Scientist: The starting design is a 63-residue minibinder: SKEVQKKYDQYTIKLKLLIELLKLLIENGESEETIKDIINAIASVAKFFIKYIKENYEDLISQ

Its target is a DUF86 domain-containing protein from Methanobrevibacter: MNEKDKRSAETIIDYCDRIADYLNRFDDDKEIYMSDSLYKDACALVIIQMGEFANRFSDEFLEEYDGIEWGQLIGLRNVTAHNYENIIDDIIWEVMHDDVPEIKEYLEKILYH

This is the structural model for those sequences.
């Protein structure tokens, strides 16, 4: 693994921890999330940043470490700022609960095995 | 098992939401690049869903 890919992976792990912190602060309550534009904007920003860093991964990294749906995360980086509020909010909520814990666990195994 | 079925359901929810987003992007005339990004996201999730089904087939059909 080259140093650029390692730094991107470390950065993504830090963002996963930030998502976990946000969810914990609001007791993992979806109603609070859906009704609070500041909370939604913060979560979307973090998910966008994770996608931007995943987009920086080398082709070698993406081929070797293909246990995560990197294409989903990368694909979301450009759409979260538009007027598709409810659908994007639901996608972000699903990514935060389904993908973020798996991404953290997967990258930690790669980096710190 | 409950865990296998939960992950299966999560894949179906992800695909449903992404396909609905793709439809909205097309209807609103979003850029070709944005539409391609979501098509690629859908393809990525679908590939993992197929792999998940293959790896857990016996568990999934035992219901």
């Amino acid at each position: 693994m080259n140093e650029k890919d390692k730094r991107s992976a470390e950065t993504i792990i830090d963002y996963c921890d930030r998502i976990a912190d946000y969810l914990n602060r609001f007791d993992d309550d979806k109603e609070i999330y859906m009704s609070d534009s500041l909370y939604k904007d913060a979560c979307a920003l973090v998910i966008i940043q994770m996608g931007e860093f995943a987009n920086r991964f080398s082709d070698e990294f993406l081929e070797e470490y293909d246990g995560i749906e990197w294409g989903q995360l990368i694909g979301l980086r450009n759409v979260t700022a538009h007027n598709y509020e409810n659908i994007i909010d639901d996608i972000i909520w699903e990514v935060m609960h389904d993908d973020v814990p798996e991404i953290k666990e997967y990258l930690e195994k790669i980096l710190y095995h | 098992s409950k865990e296998v079925q939960k992950k299966y359901d999560q894949y179906t929810i992800k695909l449903k939401l992404l396909i609905e987003l793709l439809k909205l992007l097309i209807e609103n005339g979003e850029s070709e690049e944005t539409i391609k990004d979501i098509i690629n996201a859908i393809a990525s999730v679908a590939k993992f869903f197929i792999k998940y089904i293959k790896e857990n087939y016996e568990d999934l059909i035992s219901q």

How do they sit together?

Colleague: Every structure and outcome here is a computed prediction, not a laboratory measurement. Two binder helices lie against the target. On the first, K7 and K14 form salt bridges with an acidic patch made of target E69, D98, D99 and E102, while L17, L21, L24 and L25 cover the area around target Y84, I87 and I91. The second runs from target V79, past G75 and G71, to the loop at G67 to E69. Residues numbered above 63 are always the target's.

Scientist: Does binding rise after Q10->H and F48->H?

Colleague: Yes, it is predicted to rise. On the first helix, H10 keeps the glutamine's contact with target D98 and adds a hydrogen bond to E94. On the second, F48 simply rests against the target loop, whereas H48 hydrogen-bonds to the backbone of D66 and I68. A ring with polar nitrogens seems to suit these spots, though neither mutation can take sole credit. This becomes the current lead.

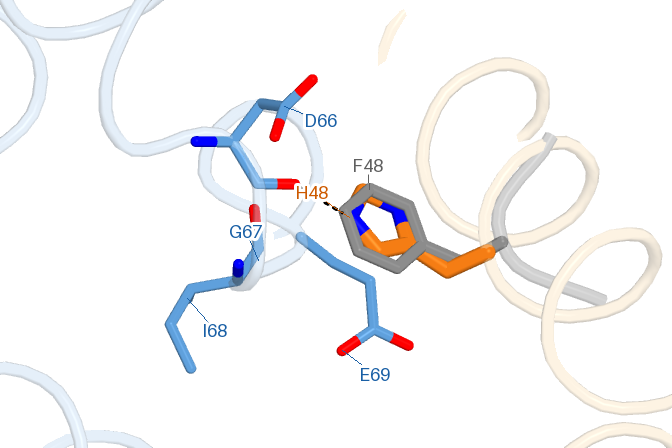
F48->H beside target D66 to E69, with the old side chain gray, the new one orange and target residues blue. In every panel, a dashed line is a polar contact in that particular model; some don't hold up in repeat predictions, and the text doesn't count them.

Scientist: True or false: adding L21->M favors binding.

Colleague: True, in the prediction, so it is carried forward. Both side chains reach from the first helix to target V79, I87 and I88, but methionine trades Y84 and I91 for H82. Its flexible, unbranched chain may fit this patch better, even though binder N28 loses a hydrogen bond to Y84 and D37 a salt bridge to R77.

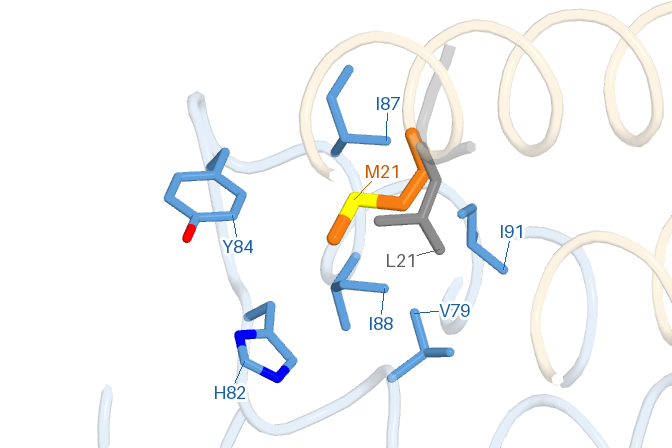
L21->M among target V79, H82, Y84, I87, I88 and I91.

Scientist: Do K7->R and E30->D compromise binding?

Colleague: Yes, modelled binding suffers, and both are dropped. R7 keeps the salt bridge to target E102 but loses the one to D98. In the binder's loop, the shorter D30 still hydrogen-bonds to target H82 and Y84 but no longer nestles against Y84. The charges are unchanged, so reach or shape probably matters at one or both sites.

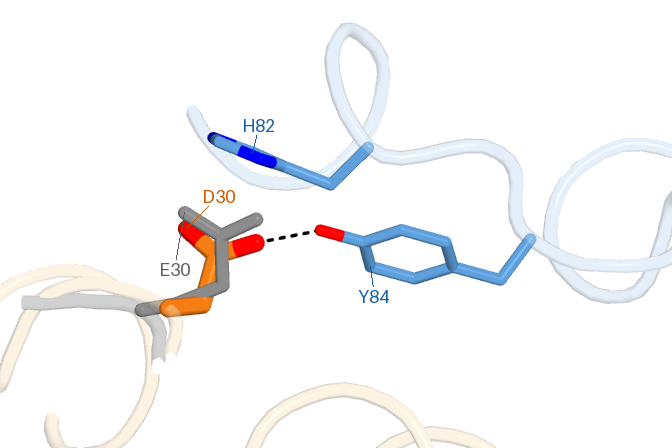
E30->D beside target H82 and Y84.

Scientist: I need something at least as good as the current lead. Does H10->S with H48->N clear that bar?

Colleague: No, it is predicted to fall short. S10 hydrogen-bonds to target E94 and D98 but gives up the ring's packing against D98. N48 touches only E69, losing the backbone bonds to D66 and I68. Binder K14 also loses its salt bridge to E69. Both histidines stay.

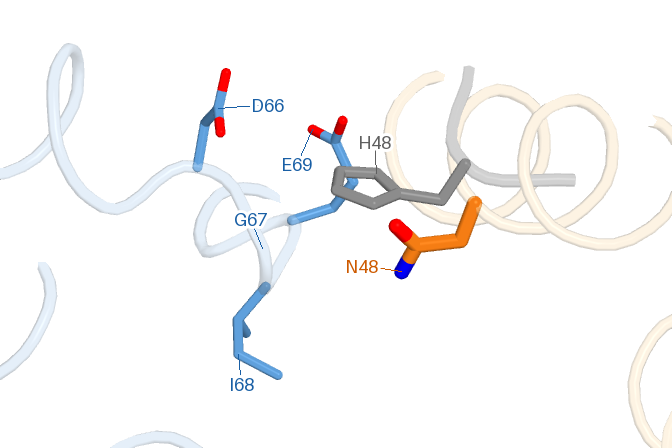
H48->N beside target D66, G67, I68 and E69.

Scientist: Would you expect L18->F and S44->N to help the binder engage?

Colleague: No, they are expected to hinder it badly. On the first helix, F18 extends leucine's contact with target I91 to Q72 and L76. On the second, N44 keeps serine's backbone bond to G71 and touches E69, but loses the bond to Q72. Binder K7 and K14 both lose their salt bridges to D98, so the added bulk may shift the helices.

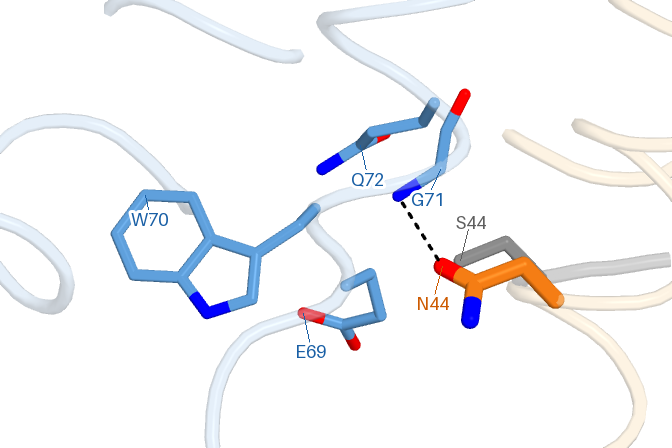
S44->N beside target E69, W70, G71 and Q72.

Scientist: Does binding rise with L24->S alone?

Colleague: No, computed binding falls. L24, late in the first helix, lies against target Y84 and E85, while serine reaches only Y84. Nearby, binder E20 loses contact with I87, and M21 with I88. Leucine's larger nonpolar surface probably helps seat this end of the helix.

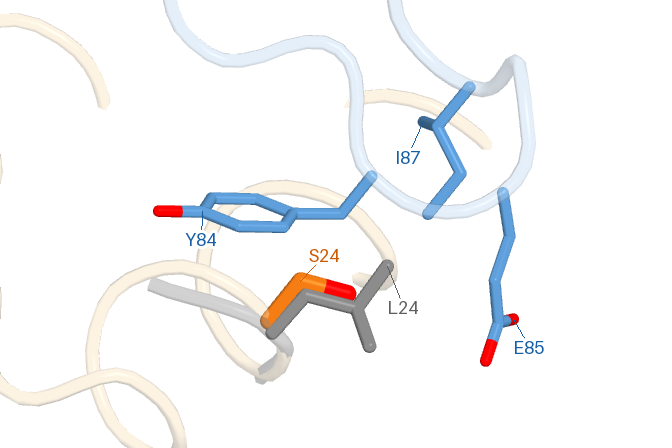
L24->S near target Y84, E85 and I87.

Scientist: True or false: L18->M favors binding.

Colleague: False; predicted binding is about the same. Methionine keeps the contact with target I91 and adds Q72, while binder M21 loses I88. These changes may offset each other or simply matter little. The current lead keeps L18.

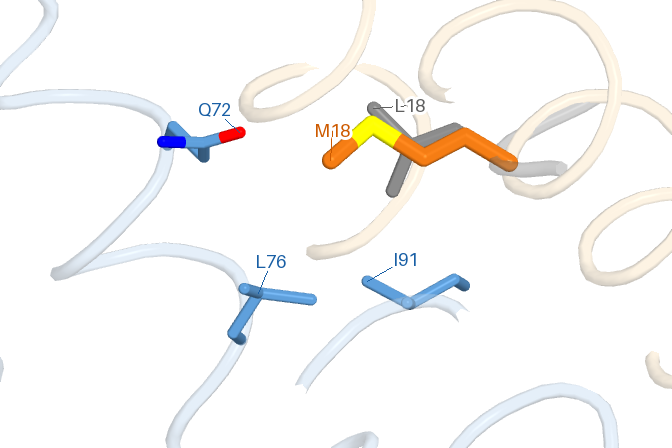
L18->M near target Q72, L76 and I91.

Scientist: Is binding compromised by I38->L and S44->D?

Colleague: No, the pair is a predicted improvement and joins the current lead. On the second helix, L38 meets target V79 as isoleucine does. D44 keeps the backbone bonds to G71 and Q72 and adds contact with E69, while binder Y11 settles against E69 and K14 bonds to Q72. A carboxylate accepts hydrogen bonds well from backbone NH groups, which could explain the gain, but this round doesn't separate the two mutations.

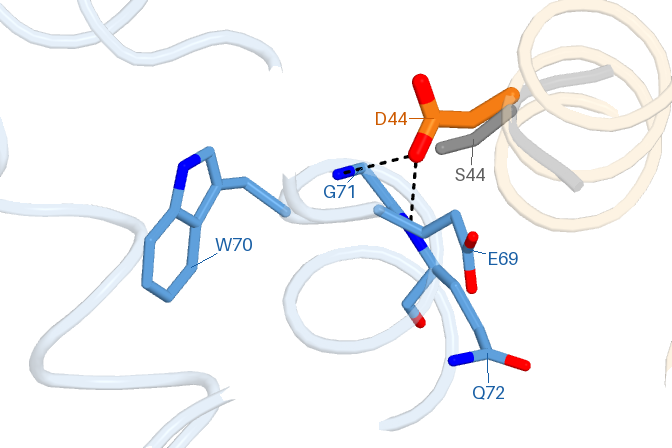
S44->D beside target E69, W70, G71 and Q72.

Scientist: Does a variant with D44->K and K51->Y at least match that design?

Colleague: No, it falls far short in the prediction. K44 still touches target G71 but loses both backbone bonds and the E69 contact, and binder Y11 lets go of E69 too. K51 only grazes target D66, and tyrosine there finds no lasting partner. Position 44 seems the likelier cause, since a charged lysine side chain cannot accept hydrogen bonds.

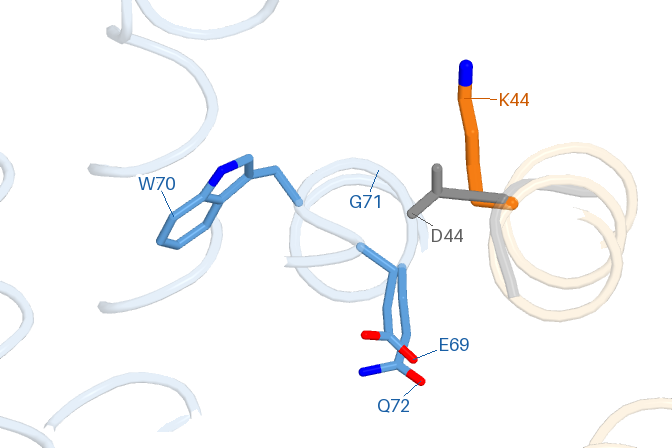
D44->K beside target E69, W70, G71 and Q72.

Scientist: Should H10->Q with T12->I help engagement?

Colleague: No, modelled engagement seems unaffected. Q10 loses target E94 but still hydrogen-bonds to D98 and lies against it. Binder position 12 has no stable target contact either way. The E94 contact from position 10 therefore looks dispensable here, though neither mutation is kept.

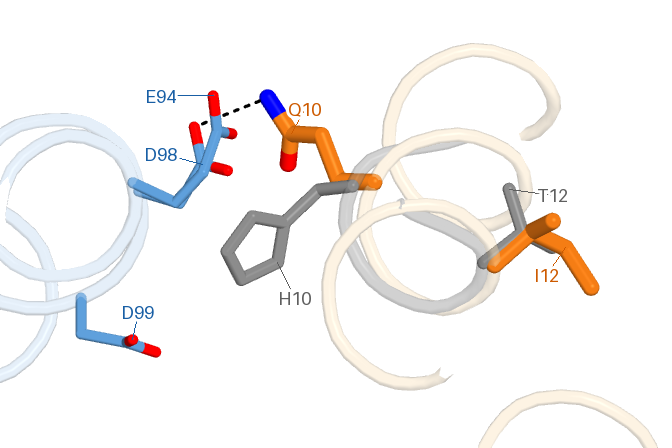
H10->Q and T12->I with target E94, D98 and D99.

Scientist: Does binding go up after M21->W and D37->G?

Colleague: No, it is predicted to drop sharply. Tryptophan gains target L76 and I88 but loses H82. On the second helix, glycine gives up aspartate's hydrogen bond to N78 and hardly reaches G75, and neighboring L38 loses V79. An oversized ring, a helix loosened by glycine, or both could be responsible.

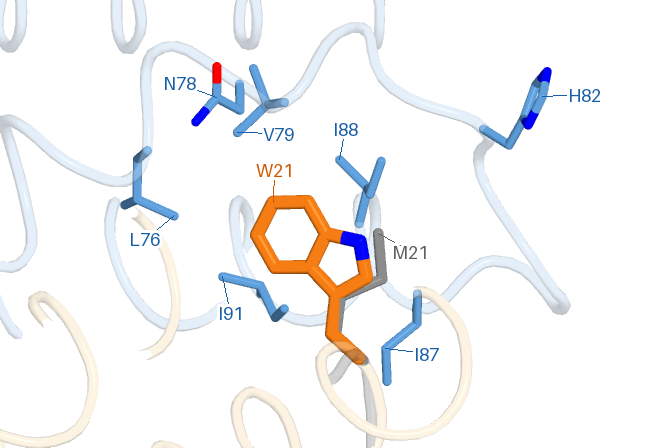
M21->W among target L76, V79, H82, I87, I88 and I91.

Scientist: True or false: H10->Q with H48->N favors binding.

Colleague: False; the prediction strongly disfavors it. Q10 again keeps target D98 and loses E94. N48 hydrogen-bonds to E69 in place of the D66 and I68 backbone, and no longer lies against I68. Since Q10 is tolerated alongside I12, losing H48 is probably the main cost.

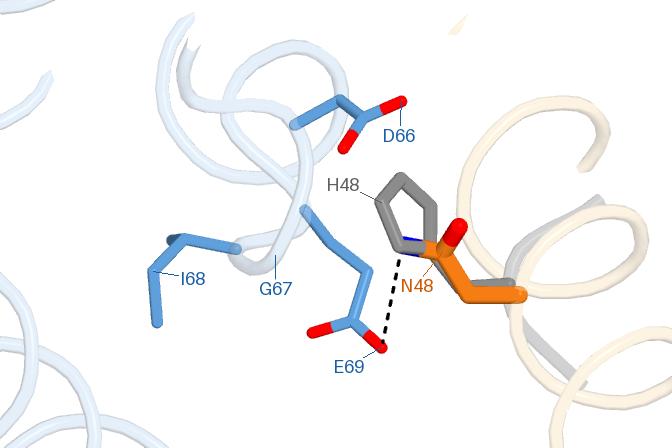
H48->N beside target D66 to E69.

Scientist: Does the reversal M21->L compromise the current lead?

Colleague: Yes, computed binding is much weaker. Leucine picks up target Y84 and I88 but loses H82, while binder K14 loses its E69 salt bridge and L24 its E85 contact. The swap favors methionine in both directions, suggesting that its fit near H82 matters more than touching additional residues.

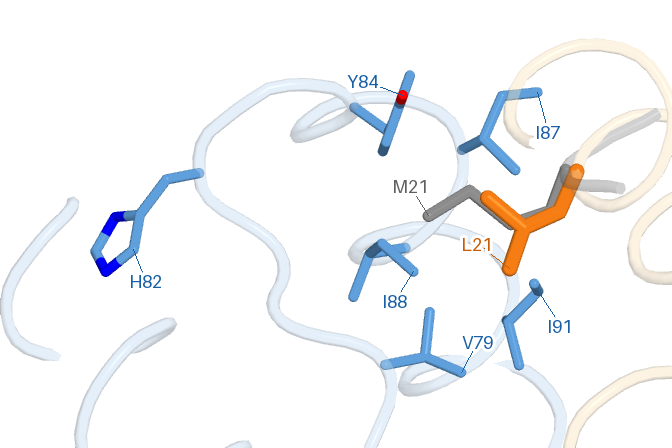
M21->L among target V79, H82, Y84, I87, I88 and I91.

Scientist: With the current lead as the bar, does I13->K with L25->Q clear it?

Colleague: No, it misses by a wide predicted margin. Both sit on the first helix. K13 keeps isoleucine's contact with target E94 and adds a salt bridge, but comes near the target's positively charged K30. Q25 keeps Y84 and loses H82, and binder M21 slips off V79 and H82. Repulsion or lost nonpolar cover may outweigh the new salt bridge.

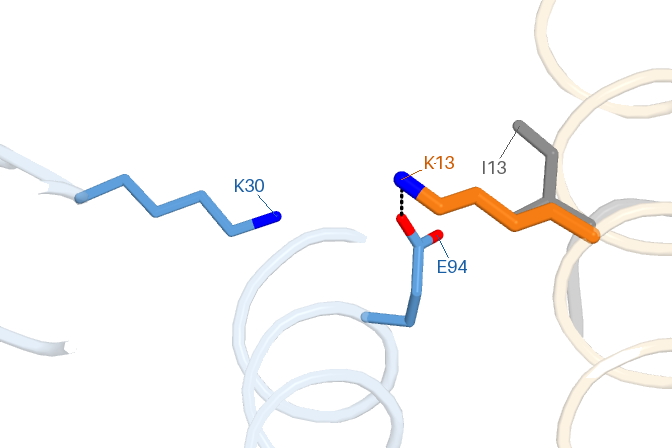
I13->K near target K30 and E94.

Scientist: Would you expect T34->M to help?

Colleague: No, it should hinder engagement, according to the prediction. Early in the second helix, T34 touches target V79, and methionine adds H82. However, binder L25 loses H82 and L38 loses V79, so the longer chain seems to displace its neighbors.

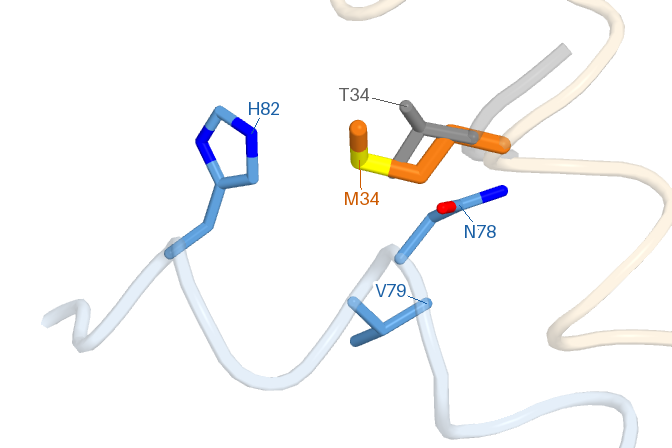
T34->M near target N78, V79 and H82.

Scientist: Does binding rise with T34->L and D44->H?

Colleague: No, modelled binding falls steeply. L34 adds target N78 and H82 to its V79 contact. H44 retains only a contact with G71, losing E69 and both backbone bonds, and binder H48 loses its bond to I68. This resembles the round with K44, although crowding at 34 may contribute.

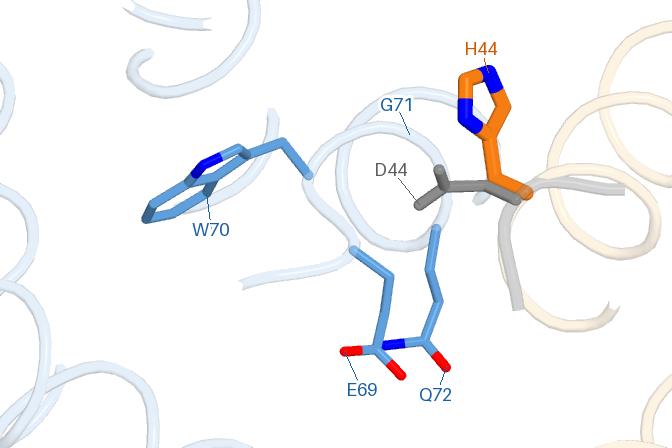
D44->H beside target E69, W70, G71 and Q72.

Scientist: True or false: E30->D with L38->E favors binding.

Colleague: False; expected binding is far worse. D30 keeps glutamate's contacts with target H82 and Y84 here. E38 only brushes V79, which leucine sits against, and binder L18 loses I91. A charge facing nonpolar valine is the likelier problem, though D30 is never tested alone.

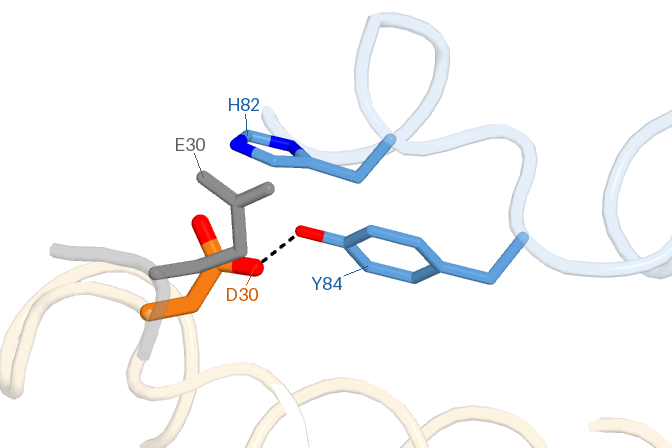
E30->D next to target H82 and Y84.

Scientist: Do H10->F and L17->R compromise binding?

Colleague: Yes, severely, in the prediction. The variant has no reliable placement on the target, so there are no new contacts to explain it. In the current lead, H10 hydrogen-bonds to target E94 and D98, which phenylalanine's side chain cannot do. L17 lies against D90 and I91, where arginine might suit the acid but not the isoleucine.

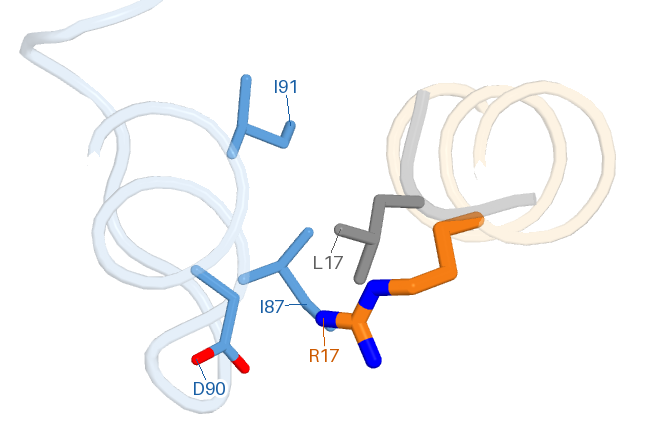
L17->R, laid onto the current lead's pose, near target I87, D90 and I91.

Scientist: Which design comes out best overall?

Colleague: The one carrying Q10->H, L21->M, I38->L, S44->D and F48->H. It is predicted to bind far better than the start, with a confidently modelled interface. Its sequence is: SKEVQKKYDHYTIKLKLLIEMLKLLIENGESEETIKDLINAIADVAKHFIKYIKENYEDLISQ

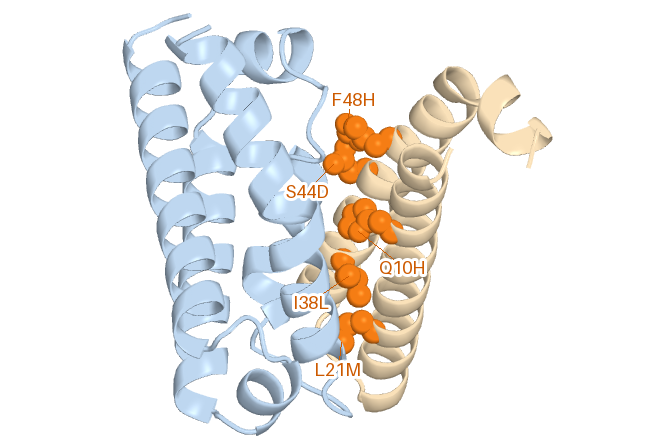
The final complex, with the target pale blue, the binder pale orange and side chains that differ from the start as orange spheres.

Scientist: So what does this target want from a binder?

Colleague: The predictions favor hydrogen bonds to its exposed backbone, from histidine at binder position 48 to target D66 and I68, and from aspartate at 44 to G71 and Q72. They favor nonpolar cover from V79 to I91, most clearly with methionine at 21 and leucine at 24, supported by leucines at 17, 25 and 38 and leucine or methionine at 18. The best design also meets the acidic patch with K7 and K14, and target H82 and Y84 with E30. Either histidine or glutamine seems to serve at 10.

They disfavor leucine at 21, serine at 24 and methionine at 34. Less certainly, because the evidence comes from paired mutations, they argue against asparagine at 48, lysine or histidine at 44, large rings at 18 or 21, glycine at 37, and polar or charged replacements for the interface leucines. An added contact seems worth little when it pulls neighboring residues off the target.